Student: The target is ArsR2, an archaeal repressor of the arsenical resistance operon, with this sequence: MRTDILKAMADETRLGILARLRKGEVCACKLPKLVGTTQPAVSQHLKVLSDSGLVQRRKEGTKRIYSLSPRGAKVLTAVSRW

The starting antibody Fv is: VH: QVQLVQSGAEVKKPGSSVKVSCKASGGTISNYNISWVRQAPGQGLEWMGWILASVGIANYAQKFQGRVIITADESSNTAYMELNSLKSEDTAVYYCAKGEFGELTIDKASLFFYMDIWGQGTMVTVSS VL: DIVLTQTPLSLPVSLGDQASISCRSSQSLESKGGDLRLHWYLQKPGQSPKLLIYKGSNRASGVPDRFSGSGSGTDFTLKISRVEAEDLGVYFCSQGTLLLTATFGAGTKLELK

In silico complex, binder last:
């Protein structure tokens, strides 16, 4: 778990996703443009983040909506500027 | 103003363990990331690991993985570094240091740190 | 791991000299937003290291403006425009992320001729 969290954060694209999620939830469909990559790449990054417990998702119709988990929010607060 | 005060010098035999303390004053340890860095006599600086005290997540340099344990205790406002299976080459001054982080935004999506406040150092001598 | 190579390892000077210390990284230290992930520390004789320059060029609190840092990519330089006695000691470059590892250069000893 702890090692998985650090590995999940060791990527500039995944850090960009996490930075966006600090501002609130977002549809997975909006992330490719925001972080400058493809939808398949974002989907793989989101799986890595979800498997590590940093993010969580819910369905809204056909959309997948991602947010920081409680653990993810706490970790980001610990590692980011206050 | 934050200060880090470390425990006193220690003399140890090979094969034993040492646990160095790093007490924070002027701040709360759970608000910090704490790194441990050592310096063998006449040598440079060698990073050993850090702890994110508020979430209890530690990370260690590969060289020390399996031998070092870094912890924090909120009730005593103190971080600790324990080094096991000591060898003569572990003779060094051991420093704790408080890290500062860069900003995390979508445009600056890279977490880096530097150490702005250092403890006074703890000499650990390992000799038979 | 990222290797930092400092040159020179020993830099004899006279007081008032200009000094220049190089740090080369095995990988680029430019972050996505343009910040430089390289920092400089000074360890004066008998003292703990102290932060001198962070993020490539930013002076830490209380550091005189005769110290300047610069660089890009893999090549970084610390300059001292006029060396004073209080500047003698060992200079270390460093990089780190909380996520992986931190590393230091081997150090450059600034000493009197």
């Amino acid at each position: 778990m702890r090692t998985d969290i650090l590995k999940a954060m060791a990527d500039e694209t995944r850090l960009g996703i996490l930075a966006r999620l600090r501002k609130g939830e977002v549809c997975a469909c909006k992330l490719p443009k925001l972080v400058g990559t493809t939808q398949p790449a974002v989907s793989q990054h989101l799986k890595v983040l979800s498997d590590s417990g940093l993010v969580q998702r819910r369905k809204e119709g056909t959309k997948r909506i991602y947010s920081l988990s409680p653990r993810g929010a706490k970790v980001l607060t610990a590692v980011s500027r206050w | 103003q934050v200060q880090l005060v470390q425990s006193g010098a220690e003399v140890k035999k090979p094969g034993s363990s040492v646990k160095v303390s790093c007490k924070a004053s002027g701040g709360t340890i759970s608000n910090y990331n704490i790194s441990w860095v050592r310096q063998a006599p006449g040598q440079g600086l060698e990073w050993m690991g850090w702890i994110l005290a508020s979430v209890g997540i530690a990370n260690y340099a590969q060289k020390f993985q399996g031998r070092v344990i870094i912890t924090a205790d909120e009730s005593s406002n103190t971080a600790y570094m324990e080094l096991n299976s000591l060898k003569s080459e572990d003779t060094a001054v051991y420093y704790c240091a408080k890290g500062e982080f860069g900003e995390l935004t979508i445009d600056k999506a890279s977490l880096f740190f530097y150490m702005d406040i250092w403890g006074q150092g703890t000499m650990v001598t390992v000799s038979s | 791991d990222i290797v930092l190579t400092q040159t020179p390892l020993s830099l004899p000077v006279s007081l008032g000299d200009q000094a220049s210390i190089s740090c080369r990284s095995s990988q680029s230290l430019e972050s996505k937003g343009g910040d430089l992930r390289l920092h400089w520390y000074l360890q004066k004789p008998g003292q703990s290291p102290k932060l001198l320059i962070y993020k490539g060029s930013n002076r830490a609190s209380g550091v005189p403006d005769r110290f300047s840092g610069s660089g890009s990519g893999t090549d970084f330089t610390l300059k001292i425009s006029r060396v004073e006695a209080e500047d003698l000691g060992v200079y270390f470059c460093s990089q780190g992320t909380l996520l992986l590892t931190a590393t230091f250069g081997a150090g450059t000893k600034l000493e009197l001729k």

Numbering runs sequentially along each chain. Where is the site?

Tutor: It is a largely hydrophobic helical surface: L6, A10, L15 and A19 near the target's N-terminus, and A78 and V79 near its C-terminus. I call antibody residues heavy or light; the others are the target's. All structures and binding effects here are a model's estimates, not measurements.

Student: Does heavy G56D + heavy I57L leave affinity intact?

Tutor: Yes, predicted affinity is intact, so the parent, our best design so far, stays. In CDR-H2, the new aspartate only grazes R2 and R71, with no salt bridge. The leucine keeps R2 and I5 and trades L6 for V75, one hydrophobic partner for another.

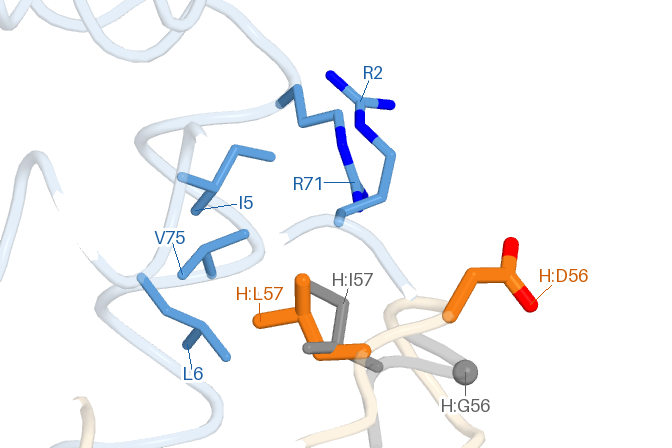
Heavy G56D + heavy I57L near R2, I5 and V75, with old side chains gray, new ones orange and target residues blue. Here and below, any dashes link polar atoms that lie close in one sampled model; only those that persist from model to model count as bonds in the text.

Student: True or false: heavy L52V + heavy F101H would outperform the parent.

Tutor: False, they are predicted to tie, and the parent stays. The shorter valine moves from V79 to A78. In CDR-H3, histidine keeps phenylalanine's contact with V79, hydrogen-bonds to its backbone and reaches S80. Heavy G102 also bonds to R81, backbone to backbone, without net benefit.

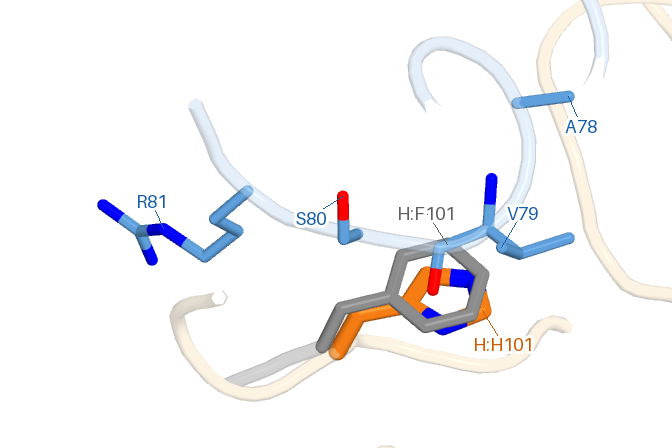
Heavy F101H beside V79, S80 and R81.

Student: How would heavy Y32L + light K32R + light L98N change engagement with the target?

Tutor: It strengthens predicted engagement, and this mutant becomes the parent. In CDR-L1, lysine only brushed E12 and V35; arginine forms a salt bridge and a backbone hydrogen bond with E12, and bonds to T13. Light R37 also pairs with E12. Light N98 sits against A10, leaving V79 to light L99, while heavy position 32 has no steady contact either way. Complementing the acidic E12 plausibly helps, but no mutation is isolated.

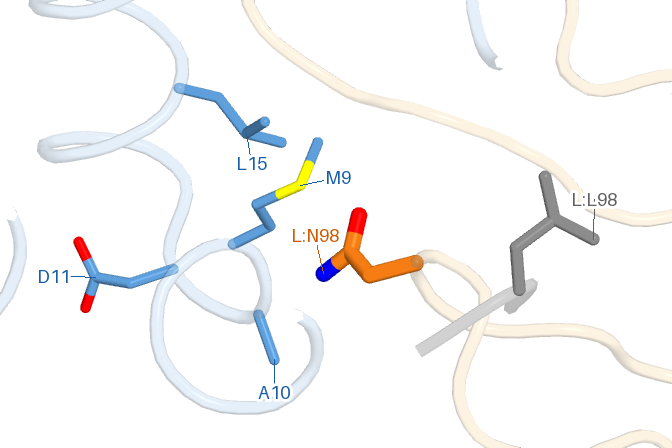
Light L98N near M9 and A10, with the old binder laid onto the new pose.

Student: Does heavy E103W + light L100V compromise recognition?

Tutor: Yes, predicted recognition suffers. The glutamate merely skimmed S80 and R81, whereas tryptophan lies against L18, A19, R22 and L76. But heavy L104 loses L15 and A19, so the ring may be displacing a useful neighbor. The smaller valine keeps L6 but loses K7 and A10, and heavy S110 loses its hydrogen bond to E12.

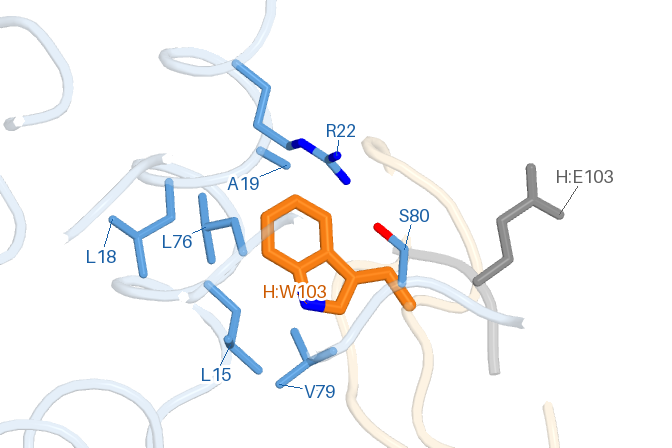
Heavy E103W among L18, A19, R22 and L76.

Student: How's binding affected by heavy F101R + light S31E?

Tutor: Negatively, in the prediction. Arginine gives up packing on V79 for contact with S80 and W82, and bonds to the V79 and S80 backbone. The glutamate loses serine's faint touch on E12. Heavy S110 and light R37 also release E12, and light R32 releases T13. An acid near E12 may disturb that polar network.

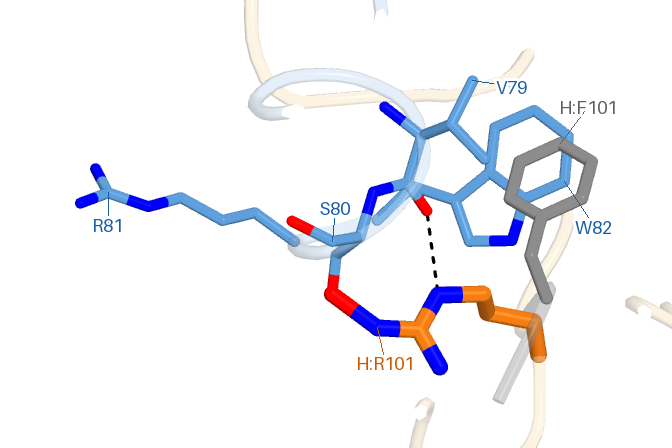
Heavy F101R beside V79, S80 and W82.

Student: Should heavy T105V + heavy A109V be considered a downgrade?

Tutor: Yes, a predicted downgrade. These CDR-H3 valines do what their predecessors did, the first grazing A19 and the second resting on L15. Elsewhere, the heavy S110 bond to E12 and the light R32 bond to T13 disappear, and light L99 leaves L6. The direct contacts don't explain it; the loop may shift.

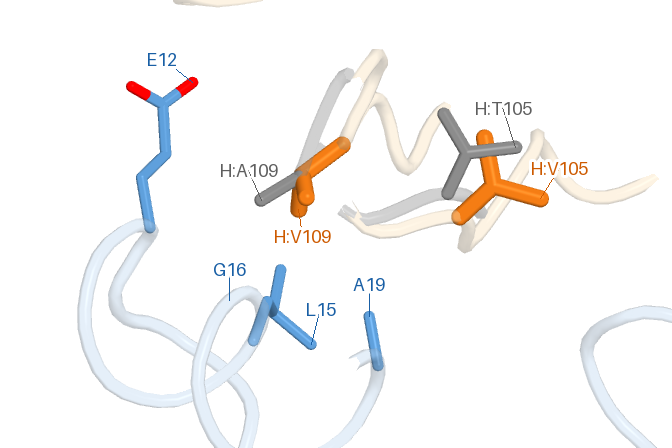
Heavy T105V + heavy A109V near L15 and A19.

Student: Does heavy A58L + heavy A109P leave affinity intact?

Tutor: Predicted affinity actually increases, making this the parent. Proline keeps alanine's contact with L15 and adds E12. The leucine only brushes R2, though neighboring heavy I57 gains V75. Light L99 and light L100 shed some packing. Proline's ring restricts the backbone and may steady CDR-H3 as valine would not, but the credit belongs to the pair.

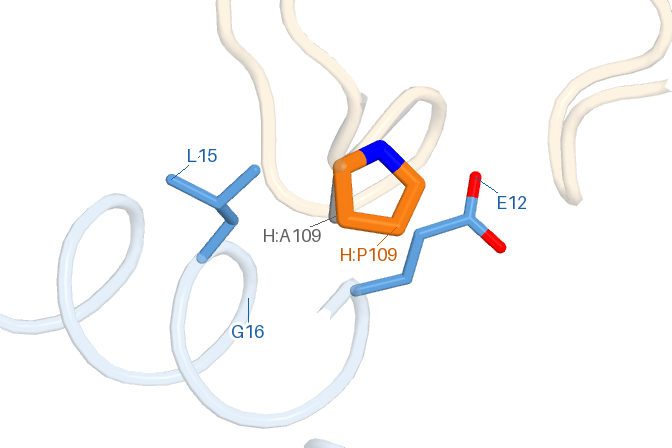
Heavy A109P beside E12 and L15.

Student: True or false: heavy F101Y + light S31A + light R32K would outperform the parent.

Tutor: False, it is expected to underperform. Tyrosine still meets V79, and alanine grazes E12 as serine did. Lysine keeps the backbone hydrogen bond to E12 but loses the salt bridge, the packing and the bond to T13. Arginine's broad, flat tip may fit here better despite the equal charge, although lost packing on V75 and L6 could also matter.

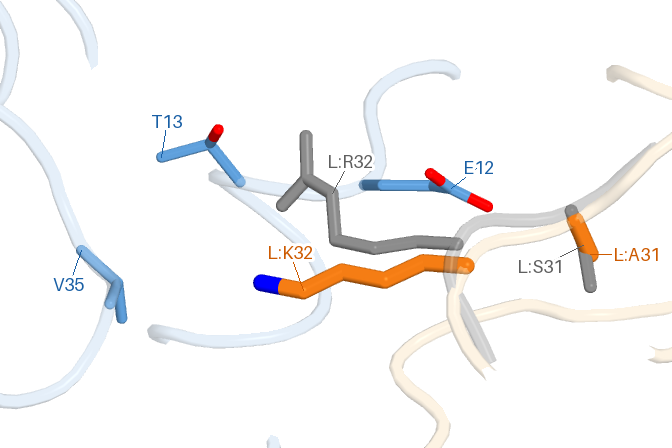
Light S31A + light R32K near E12 and T13.

Student: How would heavy S110W + light R32H change engagement?

Tutor: It weakens modelled engagement. Tryptophan leans on E12 where serine hydrogen-bonded to it. Histidine, shorter than arginine and mostly neutral, still touches and bonds to E12, but loses the salt bridge and T13. New contacts with W82 and R20 apparently don't compensate.

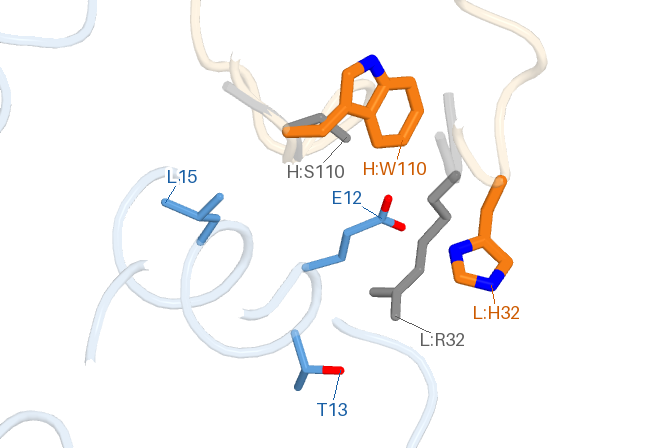
Heavy S110W + light R32H around E12 and T13.

Student: Does heavy N33M + heavy I57L compromise recognition?

Tutor: No, predicted recognition improves, and this becomes the parent. Position 33, in heavy CDR-H1, has no steady contact before or after. Leucine meets R2 and I5, where isoleucine met L6 and V75. CDR-H3 gains on the target's tail: heavy F101 reaches S80, heavy E103 lies against R81, and heavy G102 bonds to the R81 backbone.

Both salt bridge from light R37 and hydrogen bond from heavy S110 to E12 vanish, as does the light R32 bond to T13, so these look dispensable. Heavy I57L earlier featured in a tie, which hints at an indirect role for methionine, but the parent and partner mutation differed.

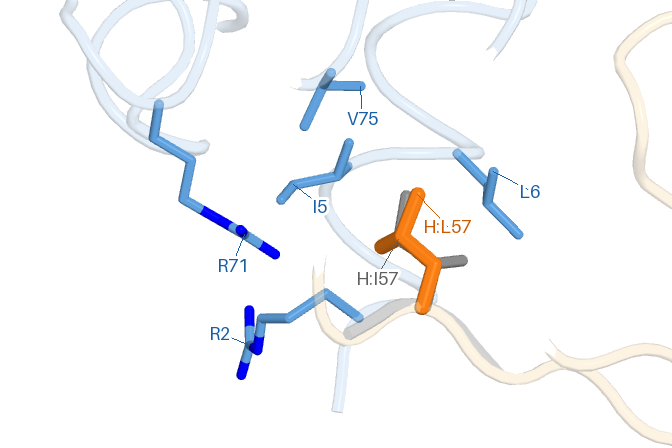
Heavy I57L near R2, I5, L6 and V75.

Student: How's binding affected by heavy V55D + heavy I106A?

Tutor: Very negatively, by the prediction. In CDR-H2, valine nestled against K74, V75 and A78, with a backbone hydrogen bond to R71. Aspartate barely reaches K74, and heavy S54 loses its bond to that residue. In CDR-H3, alanine drops isoleucine's contact with R20 and only skims G16 and A19. Both mutations remove nonpolar packing, and despite the basic residues nearby, the valine's niche probably suits a charge poorly.

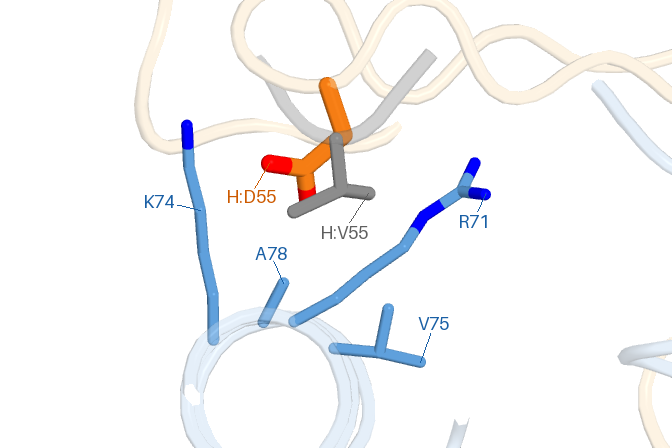
Heavy V55D near R71, K74, V75 and A78.

Student: Should heavy L57W + heavy S110V be considered a downgrade?

Tutor: Yes, a large predicted downgrade. Tryptophan keeps R2 and I5 and adds L6, M9, V75 and V79, while valine, like serine, hardly touches the target. Yet heavy V55 loses A78, heavy F101 loses S80, and heavy E100 loses its salt bridge with R81. The bulky ring may wedge in at the expense of the surrounding fit.

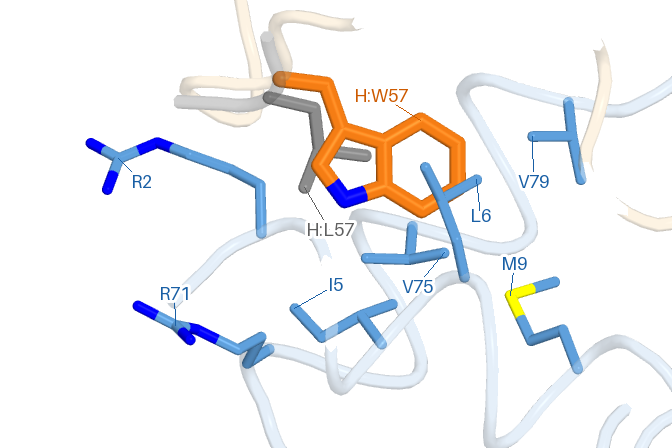
Heavy L57W among I5, L6, M9, V75 and V79.

Student: Does heavy G56D + heavy I106V + light T101G leave affinity intact?

Tutor: Yes, predicted affinity holds, and the parent stays. Aspartate makes a backbone hydrogen bond with R2, which glycine only brushed. Valine retains R20 and adds A19. Light position 101 in CDR-L3 has no steady contact either way, but light L100 loses L6, perhaps offsetting the gains.

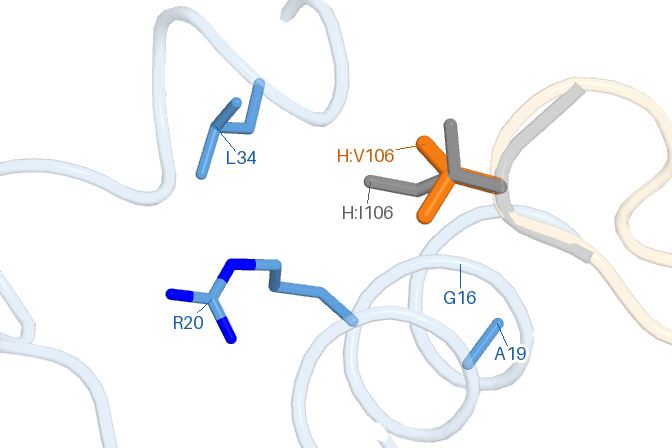
Heavy I106V beside A19 and R20.

Student: True or false: heavy L52I + heavy I106V would outperform the parent.

Tutor: False, the prediction is a tie, with nothing carried forward. Isoleucine only skims A78 and V79, where leucine rested on A78, and heavy S54 loses its bond to K74. Valine again covers A19 and R20. These modest hydrophobic swaps seem tolerated together.

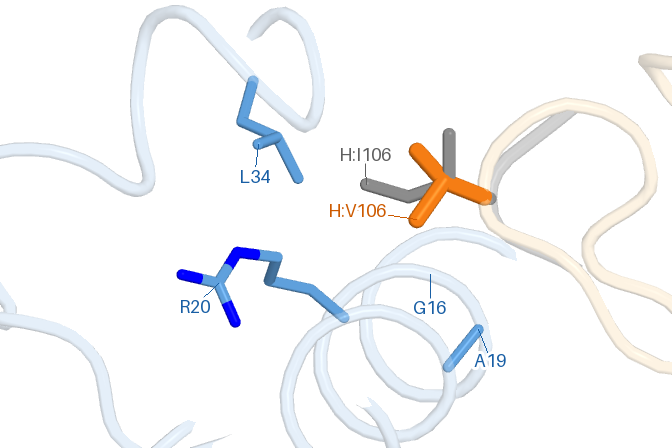
Heavy I106V near G16, A19 and R20.

Student: How would heavy I106V + heavy D107E + light T97A change engagement?

Tutor: It leaves predicted engagement about unchanged. Valine again takes A19 alongside R20, and the other positions have no steady contact before or after. Heavy F101 gains R81, while heavy S54 loses its bond to K74.

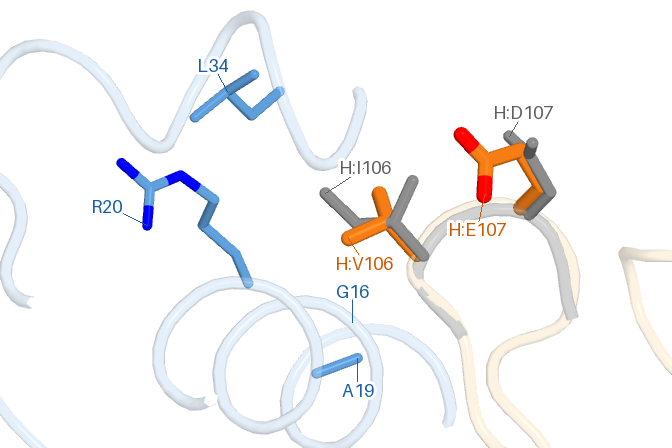
Heavy I106V + heavy D107E near A19 and R20.

Student: Which design is best overall?

Tutor: The current parent, carrying heavy Y32L + N33M + I57L + A58L + A109P and light K32R + L98N. It is predicted to bind far better than the start, with a confidently modelled interface: VH: QVQLVQSGAEVKKPGSSVKVSCKASGGTISNLMISWVRQAPGQGLEWMGWILASVGLLNYAQKFQGRVIITADESSNTAYMELNSLKSEDTAVYYCAKGEFGELTIDKPSLFFYMDIWGQGTMVTVSS VL: DIVLTQTPLSLPVSLGDQASISCRSSQSLESRGGDLRLHWYLQKPGQSPKLLIYKGSNRASGVPDRFSGSGSGTDFTLKISRVEAEDLGVYFCSQGTNLLTATFGAGTKLELK

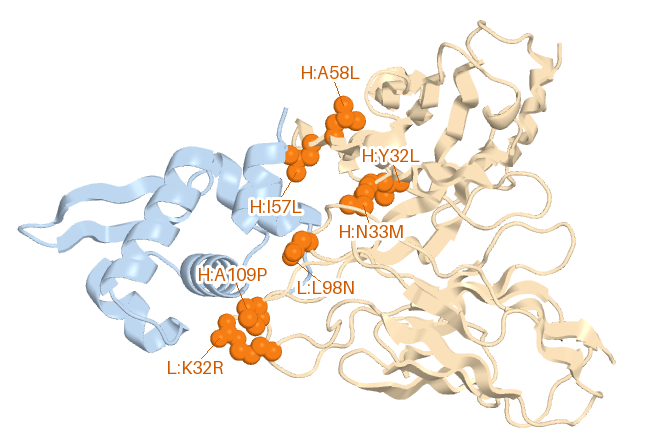
The final complex, target pale blue and binder pale orange, with side chains that differ from the start as orange spheres.

Student: What does this target want from a binder?

Tutor: The predictions favor a snug hydrophobic fit with polar edges, though mutations always came in groups, so single preferences are inferences. Heavy W50, light L99 and light L100 cover L6; heavy L104 and heavy L111 cover L15; and heavy F101 meets V79 and S80. Small or medium aliphatic side chains suit the rest: heavy V55 against V75 and A78, heavy L57 against I5, heavy P109 against L15, and isoleucine or valine at heavy 106 against R20.

At the edges, they favor light R32 beside E12, even without its salt bridge, and heavy E100 pairing with R81, whose backbone bonds to CDR-H3.

They argue against tryptophan at heavy 57, 103 or 110, acids at heavy 55 or light 31, arginine at heavy 101, alanine at heavy 106, and lysine or histidine at light 32. Extra contacts appear to be of little use when they cost the neighbors their fit.